# Recognition of Siphovirus Gp157 by a minibinder

The target was Siphovirus Gp157 from Fusobacteriaceae, possibly a single domain of the protein.

Target sequence: MKAYEIMNGMIDTLDIFLESEQNEGDKENYEFVMEFLKEELQSKSSNIIKYIRNVSLEVEVLSQEEDRLEKLRKQKEKKVNSLKKYLTDILLNLDKNKIETELGNLGLRKSVSVAIDNLDLIPKKYIQKKIELVPDKRLLSEILKQGKNIKGVHLENKYSLQIR

Starting binder sequence: SSLRRREKRRLLVLTDRLEREAKAARPGDVGPVKSALADVVSALRDYGVPALDSLRAVAQYMLDTPPDEFNARQAEKLAQHLRKQVRKQ

The two are predicted to dock like this:
Amino acid sequence: MKAYEIMNGMIDTLDIFLESEQNEGDKENYEFVMEFLKEELQSKSSNIIKYIRNVSLEVEVLSQEEDRLEKLRKQKEKKVNSLKKYLTDILLNLDKNKIETELGNLGLRKSVSVAIDNLDLIPKKYIQKKIELVPDKRLLSEILKQGKNIKGVHLENKYSLQIR
Amino acid sequence: SSLRRREKRRLLVLTDRLEREAKAARPGDVGPVKSALADVVSALRDYGVPALDSLRAVAQYMLDTPPDEFNARQAEKLAQHLRKQVRKQ
Repeated sequence: MKAYEIMNGMIDTLDIFLESEQNEGDKENYEFVMEFLKEELQSKSSNIIKYIRNVSLEVEVLSQEEDRLEKLRKQKEKKVNSLKKYLTDILLNLDKNKIETELGNLGLRKSVSVAIDNLDLIPKKYIQKKIELVPDKRLLSEILKQGKNIKGVHLENKYSLQIR
Repeated sequence: SSLRRREKRRLLVLTDRLEREAKAARPGDVGPVKSALADVVSALRDYGVPALDSLRAVAQYMLDTPPDEFNARQAEKLAQHLRKQVRKQ
């Protein structure tokens, strides 16, 4: 699996440089190693697509595992919240504000908060507006492609790799 | 900066040998180049020169390359670059 070794080498090379003092010698070594890896990549090009596809599959597997772990985490959070609610109900029913244990103290704390029933009914003087300004990129693109100048924006060339 | 005079001289000797073997290598006969590479990797590891760690990694990669895929010209380039960097130490 030579493609794995080349791609990992490029990542490691960048990491080594970023963690270095970044003096002239470090830059010369970085440039040498990257040029070596680029030449290796060109000579091993028949495996590059396979390597990218394999890493892409690993990303998908990891994403699925993240989803599974998130579900498990949410189940545990629900259980903690349910246990806390159960203990709260017990303390209220027993008319106790505090229970002391060897591992810690259980207590009720009262607080007062604002509950919003219907946002539309709140008088305007108590409402804050948050305005987000977002450029209309489609319109800007149309105008800039016509050759017109617009302050604060320009067209730039971007490239993306395509593998079928 | 932490490379002792004897270690620097040894690395330069090994680097010169690597360049010689790389220049003399013939297709399918890279054992001597890989032996010279192994000595360079071993010395770099033993002397612990952080500034040369990336070059040691390249040397190790070349050493791990199968003989039929080995590129002696790249080993020659490594030797030339390594000599330059060792002299700066």

Nothing was tested at the bench: all structures and effects on binding are computed predictions.

## Helix 4 and target residues E28 and N29

The first mutant carried H81→T in binder helix 4, where the histidine lay against target E28 and F32 and hydrogen-bonded to N29. The substitution was computed to be unfavorable. No reliable bound structure emerged, but threonine was probably too short to supply both the ring's packing and its hydrogen bond.

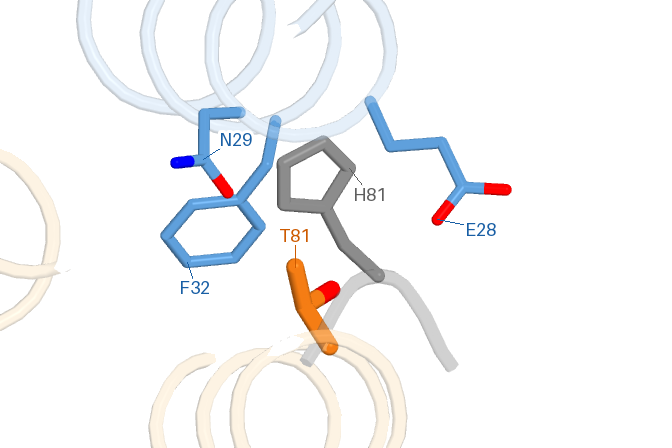
Binder H81→T beside target E28, N29 and F32, with the old side chain gray, the new one orange and target residues blue. In every panel, a dashed line is a polar contact in that particular model; the text goes by what most predictions agree on, which may be fewer bonds.

The next mutant combined T65→H, at a binder loop position with no steady contact, and Q85→N, which shortened a helix 4 residue that hydrogen-bonded to target E28 and touched N29. The result was a predicted loss, with the binder's placement uncertain. The shorter amide may have fallen short of E28, although either substitution could have been responsible.

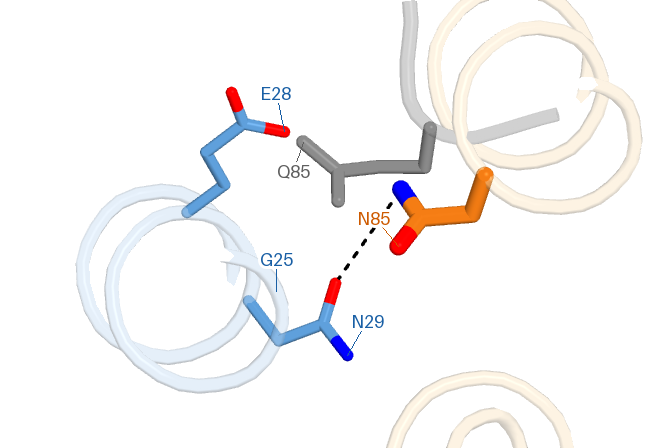
Binder Q85→N with target G25, E28 and N29.

Q85→H replaced the same glutamine, together with V58→F in binder helix 3, where valine touched target V33 and F36. The pair was computed to be neutral. H85 hydrogen-bonded to both E28 and N29 and met G25, while F58 added F32. However, binder Y61 traded target F36 and E40 for M1 and L37, and binder M62 left F36, so gains and losses may have cancelled. The starting design remained the current lead.

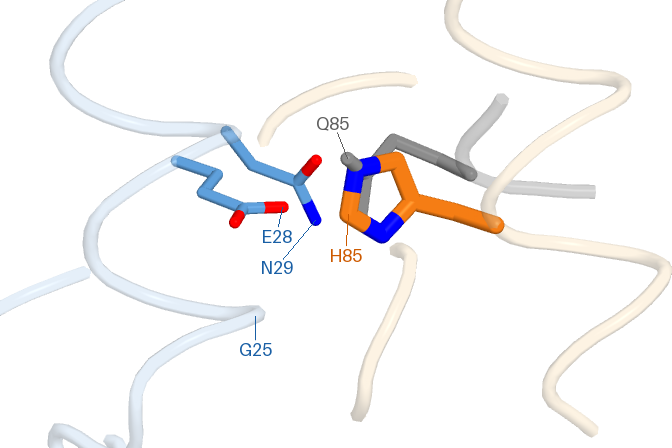
Binder Q85→H with target G25, E28 and N29.

## Helix 3 and the hydrophobic patch

L55→M replaced a binder leucine resting on target N29 and F32. Predicted binding was essentially unchanged. Methionine, similar in size and also nonpolar, kept the same partners, while binder V58 lost touch with V33.

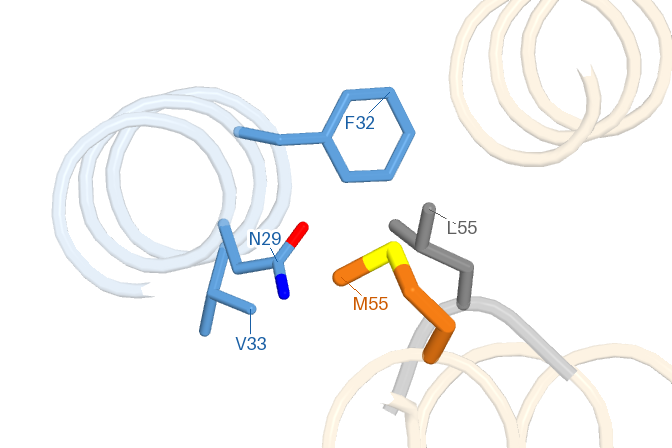
Binder L55→M near target N29, F32 and V33.

V58→M lengthened the binder side chain facing target V33 and F36. This was a predicted gain, and the mutant became the current lead. M58 kept those partners and reached F32, and binder Y61 picked up target M1. Phenylalanine had reached the same patch without net benefit in a double mutant, so methionine's flexibility may have let it fit with less disturbance to its neighbors.

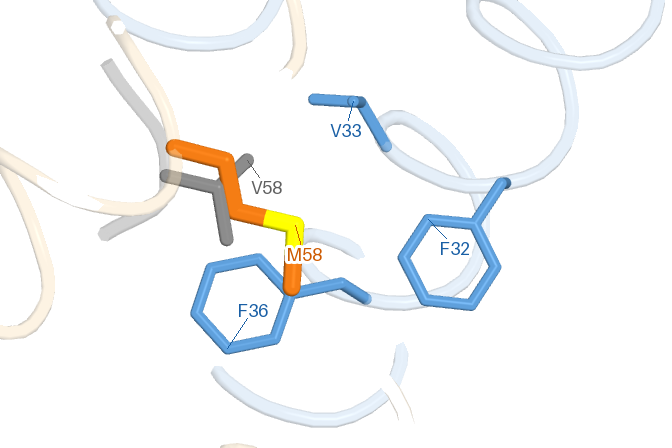
Binder V58→M with target F32, V33 and F36.

The following mutant carried L52→S, S54→D and Y61→D. Binder loop residue L52 had only grazed target N29, whereas S54 lay against I16, and Y61 against M1, F36 and E40. A large predicted loss followed, and the complex could not be modelled with confidence. Placing carboxylates by nonpolar surface and acidic E40, while removing an aromatic ring, was a plausible cause, though no substitution was isolated.

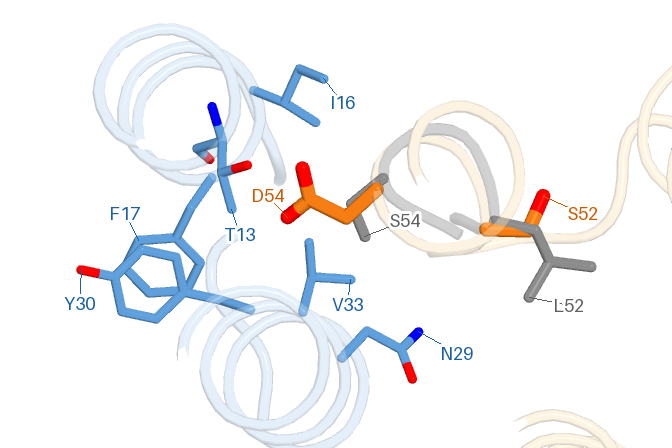
Binder S54→D and L52→S near target T13, I16, F17, N29, Y30 and V33.

## The edges of the patch

T65→N altered a binder loop residue that brushed target M1. It was computed to be neutral and was not retained. N65 only skimmed M1 and E40, apparently too lightly to matter, and a salt bridge from binder K84 to target E28 brought no evident benefit.

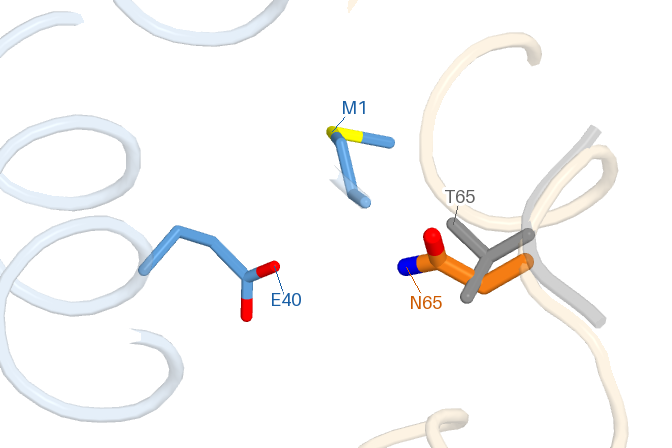
Binder T65→N with target M1 and E40.

L55→T and H81→Y together changed the binder residues flanking target N29 and F32; H81 had also touched E28 and hydrogen-bonded to N29. The combination was computed to be strongly unfavorable and gave no trustworthy docking. Threonine offered less nonpolar surface, and tyrosine probably could not reproduce histidine's bonding geometry, but their effects could not be separated.

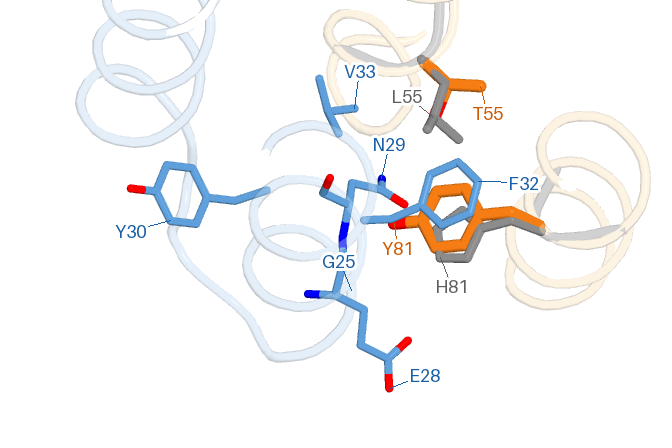
Binder H81→Y and L55→T, overlaid on the earlier design's pose, near target G25, E28, N29, Y30, F32 and V33.

A57→F put a ring at a binder helix 3 position that had no steady contact. The substitution was computed to be favorable and entered the current lead. F57 packed against target G9 and L37; glycine, lacking a side chain, likely left room on the helix surface for the ring. Elsewhere, binder K84 gained a salt bridge to E28, and binder K77 lost one to E39.

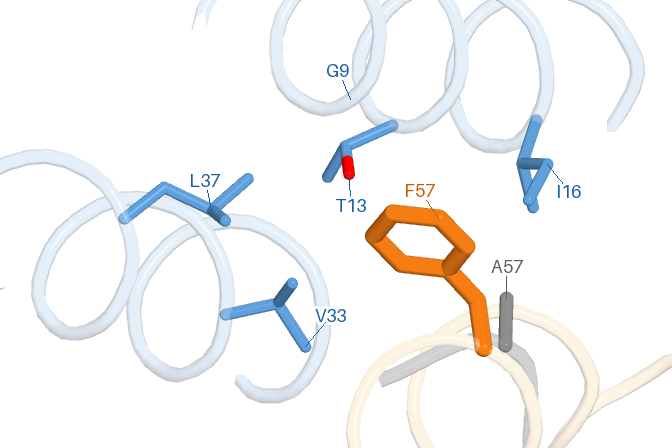
Binder A57→F among target G9, T13, I16, V33 and L37.

The next mutant paired A51→G with Y61→H. Binder loop residue A51 hydrogen-bonded through its backbone to target N29, while Y61 touched M1, I6, F36 and E40 and hydrogen-bonded to E40. A predicted gain carried both into the current lead. G51 preserved the backbone bond, and H61 kept the E40 bond while exchanging I6 for L37. Binder F57 moved off L37 toward D12 and I16, L55 left F32, and the K84 salt bridge disappeared. A smaller ring or a more flexible loop may have let helix 3 settle better.

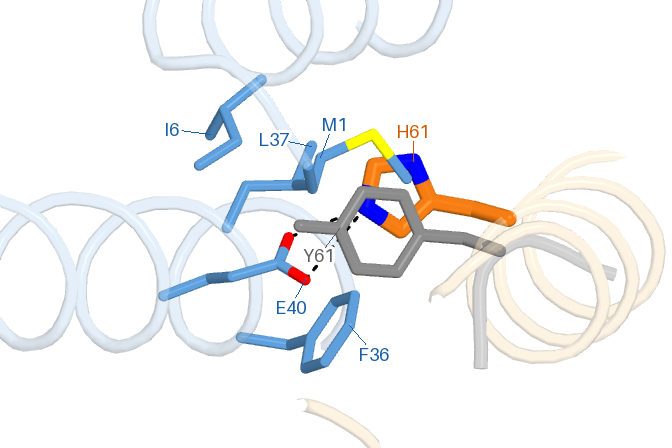
Binder Y61→H with target M1, I6, F36, L37 and E40.

## Helix 2

R45→E reversed a charge on binder helix 2, at a position without steady target contact. Predicted binding hardly moved, and the current lead stood. Glutamate likewise found no partner, suggesting that this site was too remote for its charge to matter.

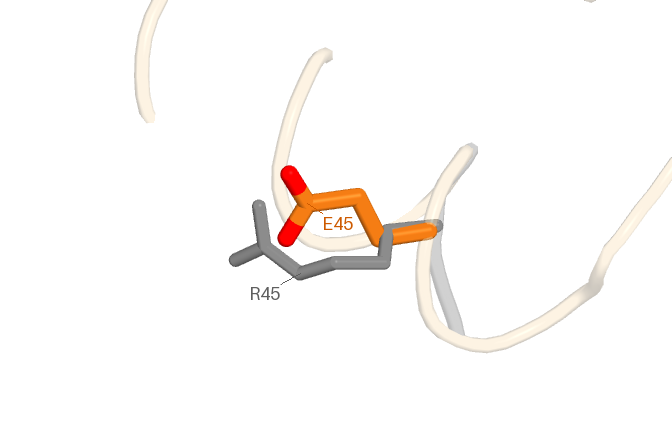
Binder R45→E, with no target residue close enough to be drawn.

## Helix 3 and its flanking loops

G51→Q, L55→I and M58→W changed the binder residues that bonded to target N29 through the backbone, rested on N29, and covered F32, V33 and F36, respectively. The outcome was a large predicted loss, with no dependable bound structure. Tryptophan may have overfilled the patch, although branched isoleucine or the loss of glycine's flexibility could also have contributed.

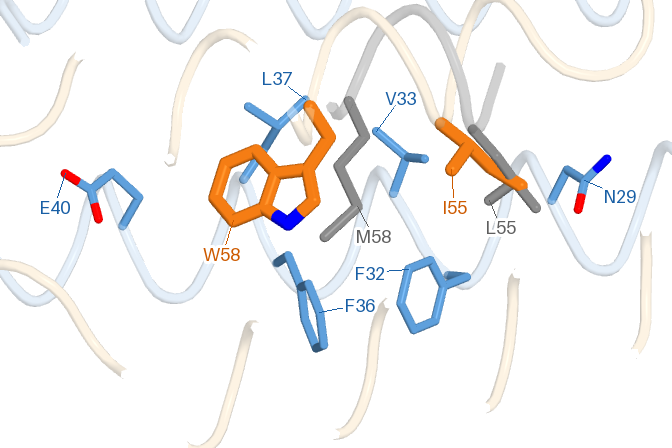
Binder M58→W and L55→I near target N29, F32, V33, F36, L37 and E40.

H61→F and M62→K replaced neighboring binder residues on target F36; the histidine also touched M1 and L37 and hydrogen-bonded to E40. The pair was computed to be unfavorable. F61 added I6 but lost E40, and K62 still lay on F36. Binder Q74 switched its hydrogen bond from E39 to E40, and K77 left F32. Unlike tyrosine or histidine, phenylalanine had no side-chain donor for E40, which may explain the loss, as may the new charge beside F36.

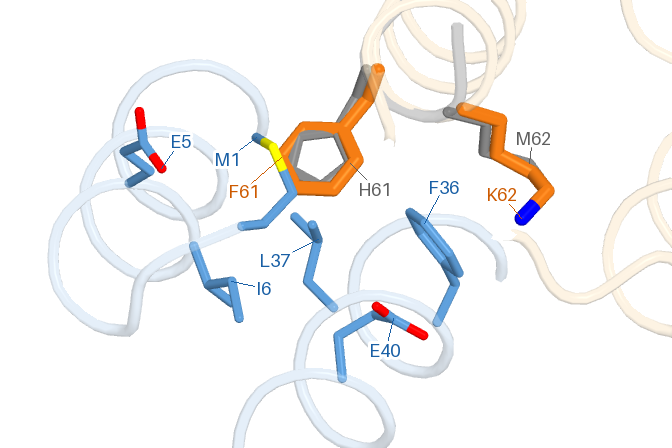
Binder H61→F and M62→K near target M1, E5, I6, F36, L37 and E40.

D64→Y and E69→R came next. Binder D64 scarcely met target M1, whereas loop residue E69 hydrogen-bonded to the M1 backbone and formed a salt bridge with K44. This mutant was computed to be strongly unfavorable. Y64 made no steady contact, R69 put a positive charge near K44, and binder H61 lost its hold on E40. Turning attraction into repulsion was the likeliest cause, though it was not tested alone.

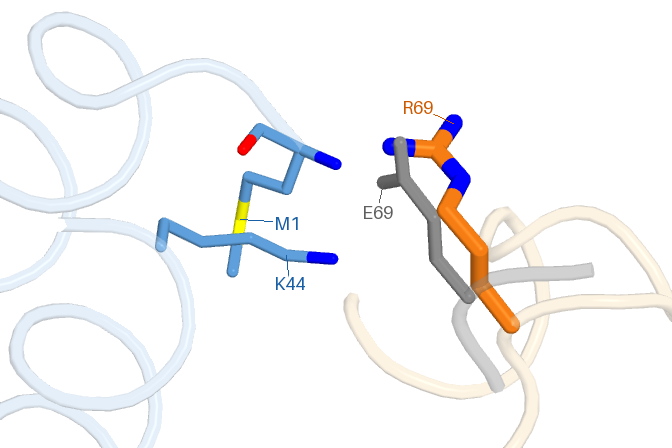
Binder E69→R with target M1 and K44.

Another mutant combined S54→N, T65→N and Q80→E. Binder S54 had lightly touched target I16, N29, Y30 and V33, T65 had grazed M1 and E40, and Q80 had no steady partner. The result was a predicted gain, and all were kept. N54 hydrogen-bonded to the side chain and backbone of T13 and packed against T13, I16 and V33, while binder F57 extended to T13 and V33. N65 settled on M1 and hydrogen-bonded to its backbone and to E40; E80 remained unengaged. Since T65→N alone had been neutral, N54 was a plausible contributor, but the surroundings of N65 had also changed since then.

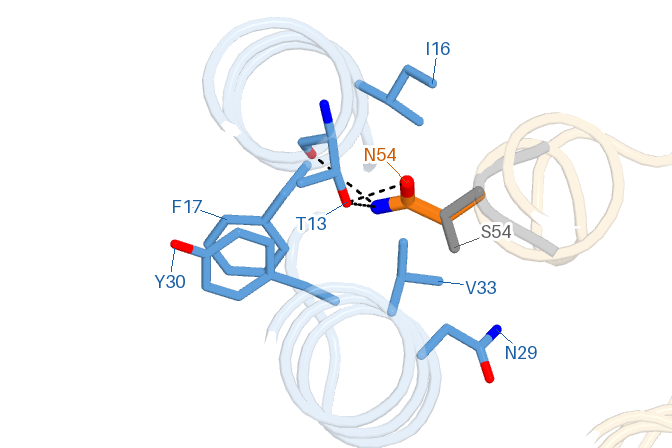
Binder S54→N with target T13, I16, F17, N29, Y30 and V33.

## The complete interface

This last mutant was the best overall, with a confidently modelled interface and a large predicted gain over the start. It carried A51→G, S54→N, A57→F, V58→M, Y61→H, T65→N and Q80→E.

Final binder sequence: SSLRRREKRRLLVLTDRLEREAKAARPGDVGPVKSALADVVSALRDYGVPGLDNLRFMAQHMLDNPPDEFNARQAEKLAEHLRKQVRKQ

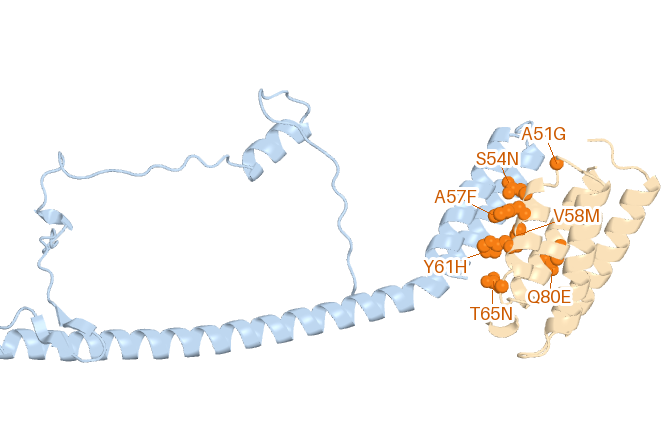
The final complex, with the target pale blue, the binder pale orange and side chains differing from the start shown as orange spheres.

The predictions favored a nonpolar center on binder helix 3: flexible M58 over target F32, V33 and F36, aromatic F57 over G9 and its neighbors, a leucine-sized residue at 55, and M62 on F36. Around it, the best design placed hydrogen-bonding groups: N54 at target T13, H61 and N65 at E40, Q74 at E39, H81 and the G51 backbone at N29, and Q85 at E28. Complementary charges lined the rim, with binder E69 facing target K44, R73 facing E39 and K88 facing E28.

The predictions disfavored shrinking binder H81 to threonine. With less certainty, because the substitutions came in groups, they also argued against carboxylates at binder positions 54 and 61, branching next to the backbone at 55, tryptophan at 58, a ring unable to hydrogen-bond at 61, and a positive charge at 69.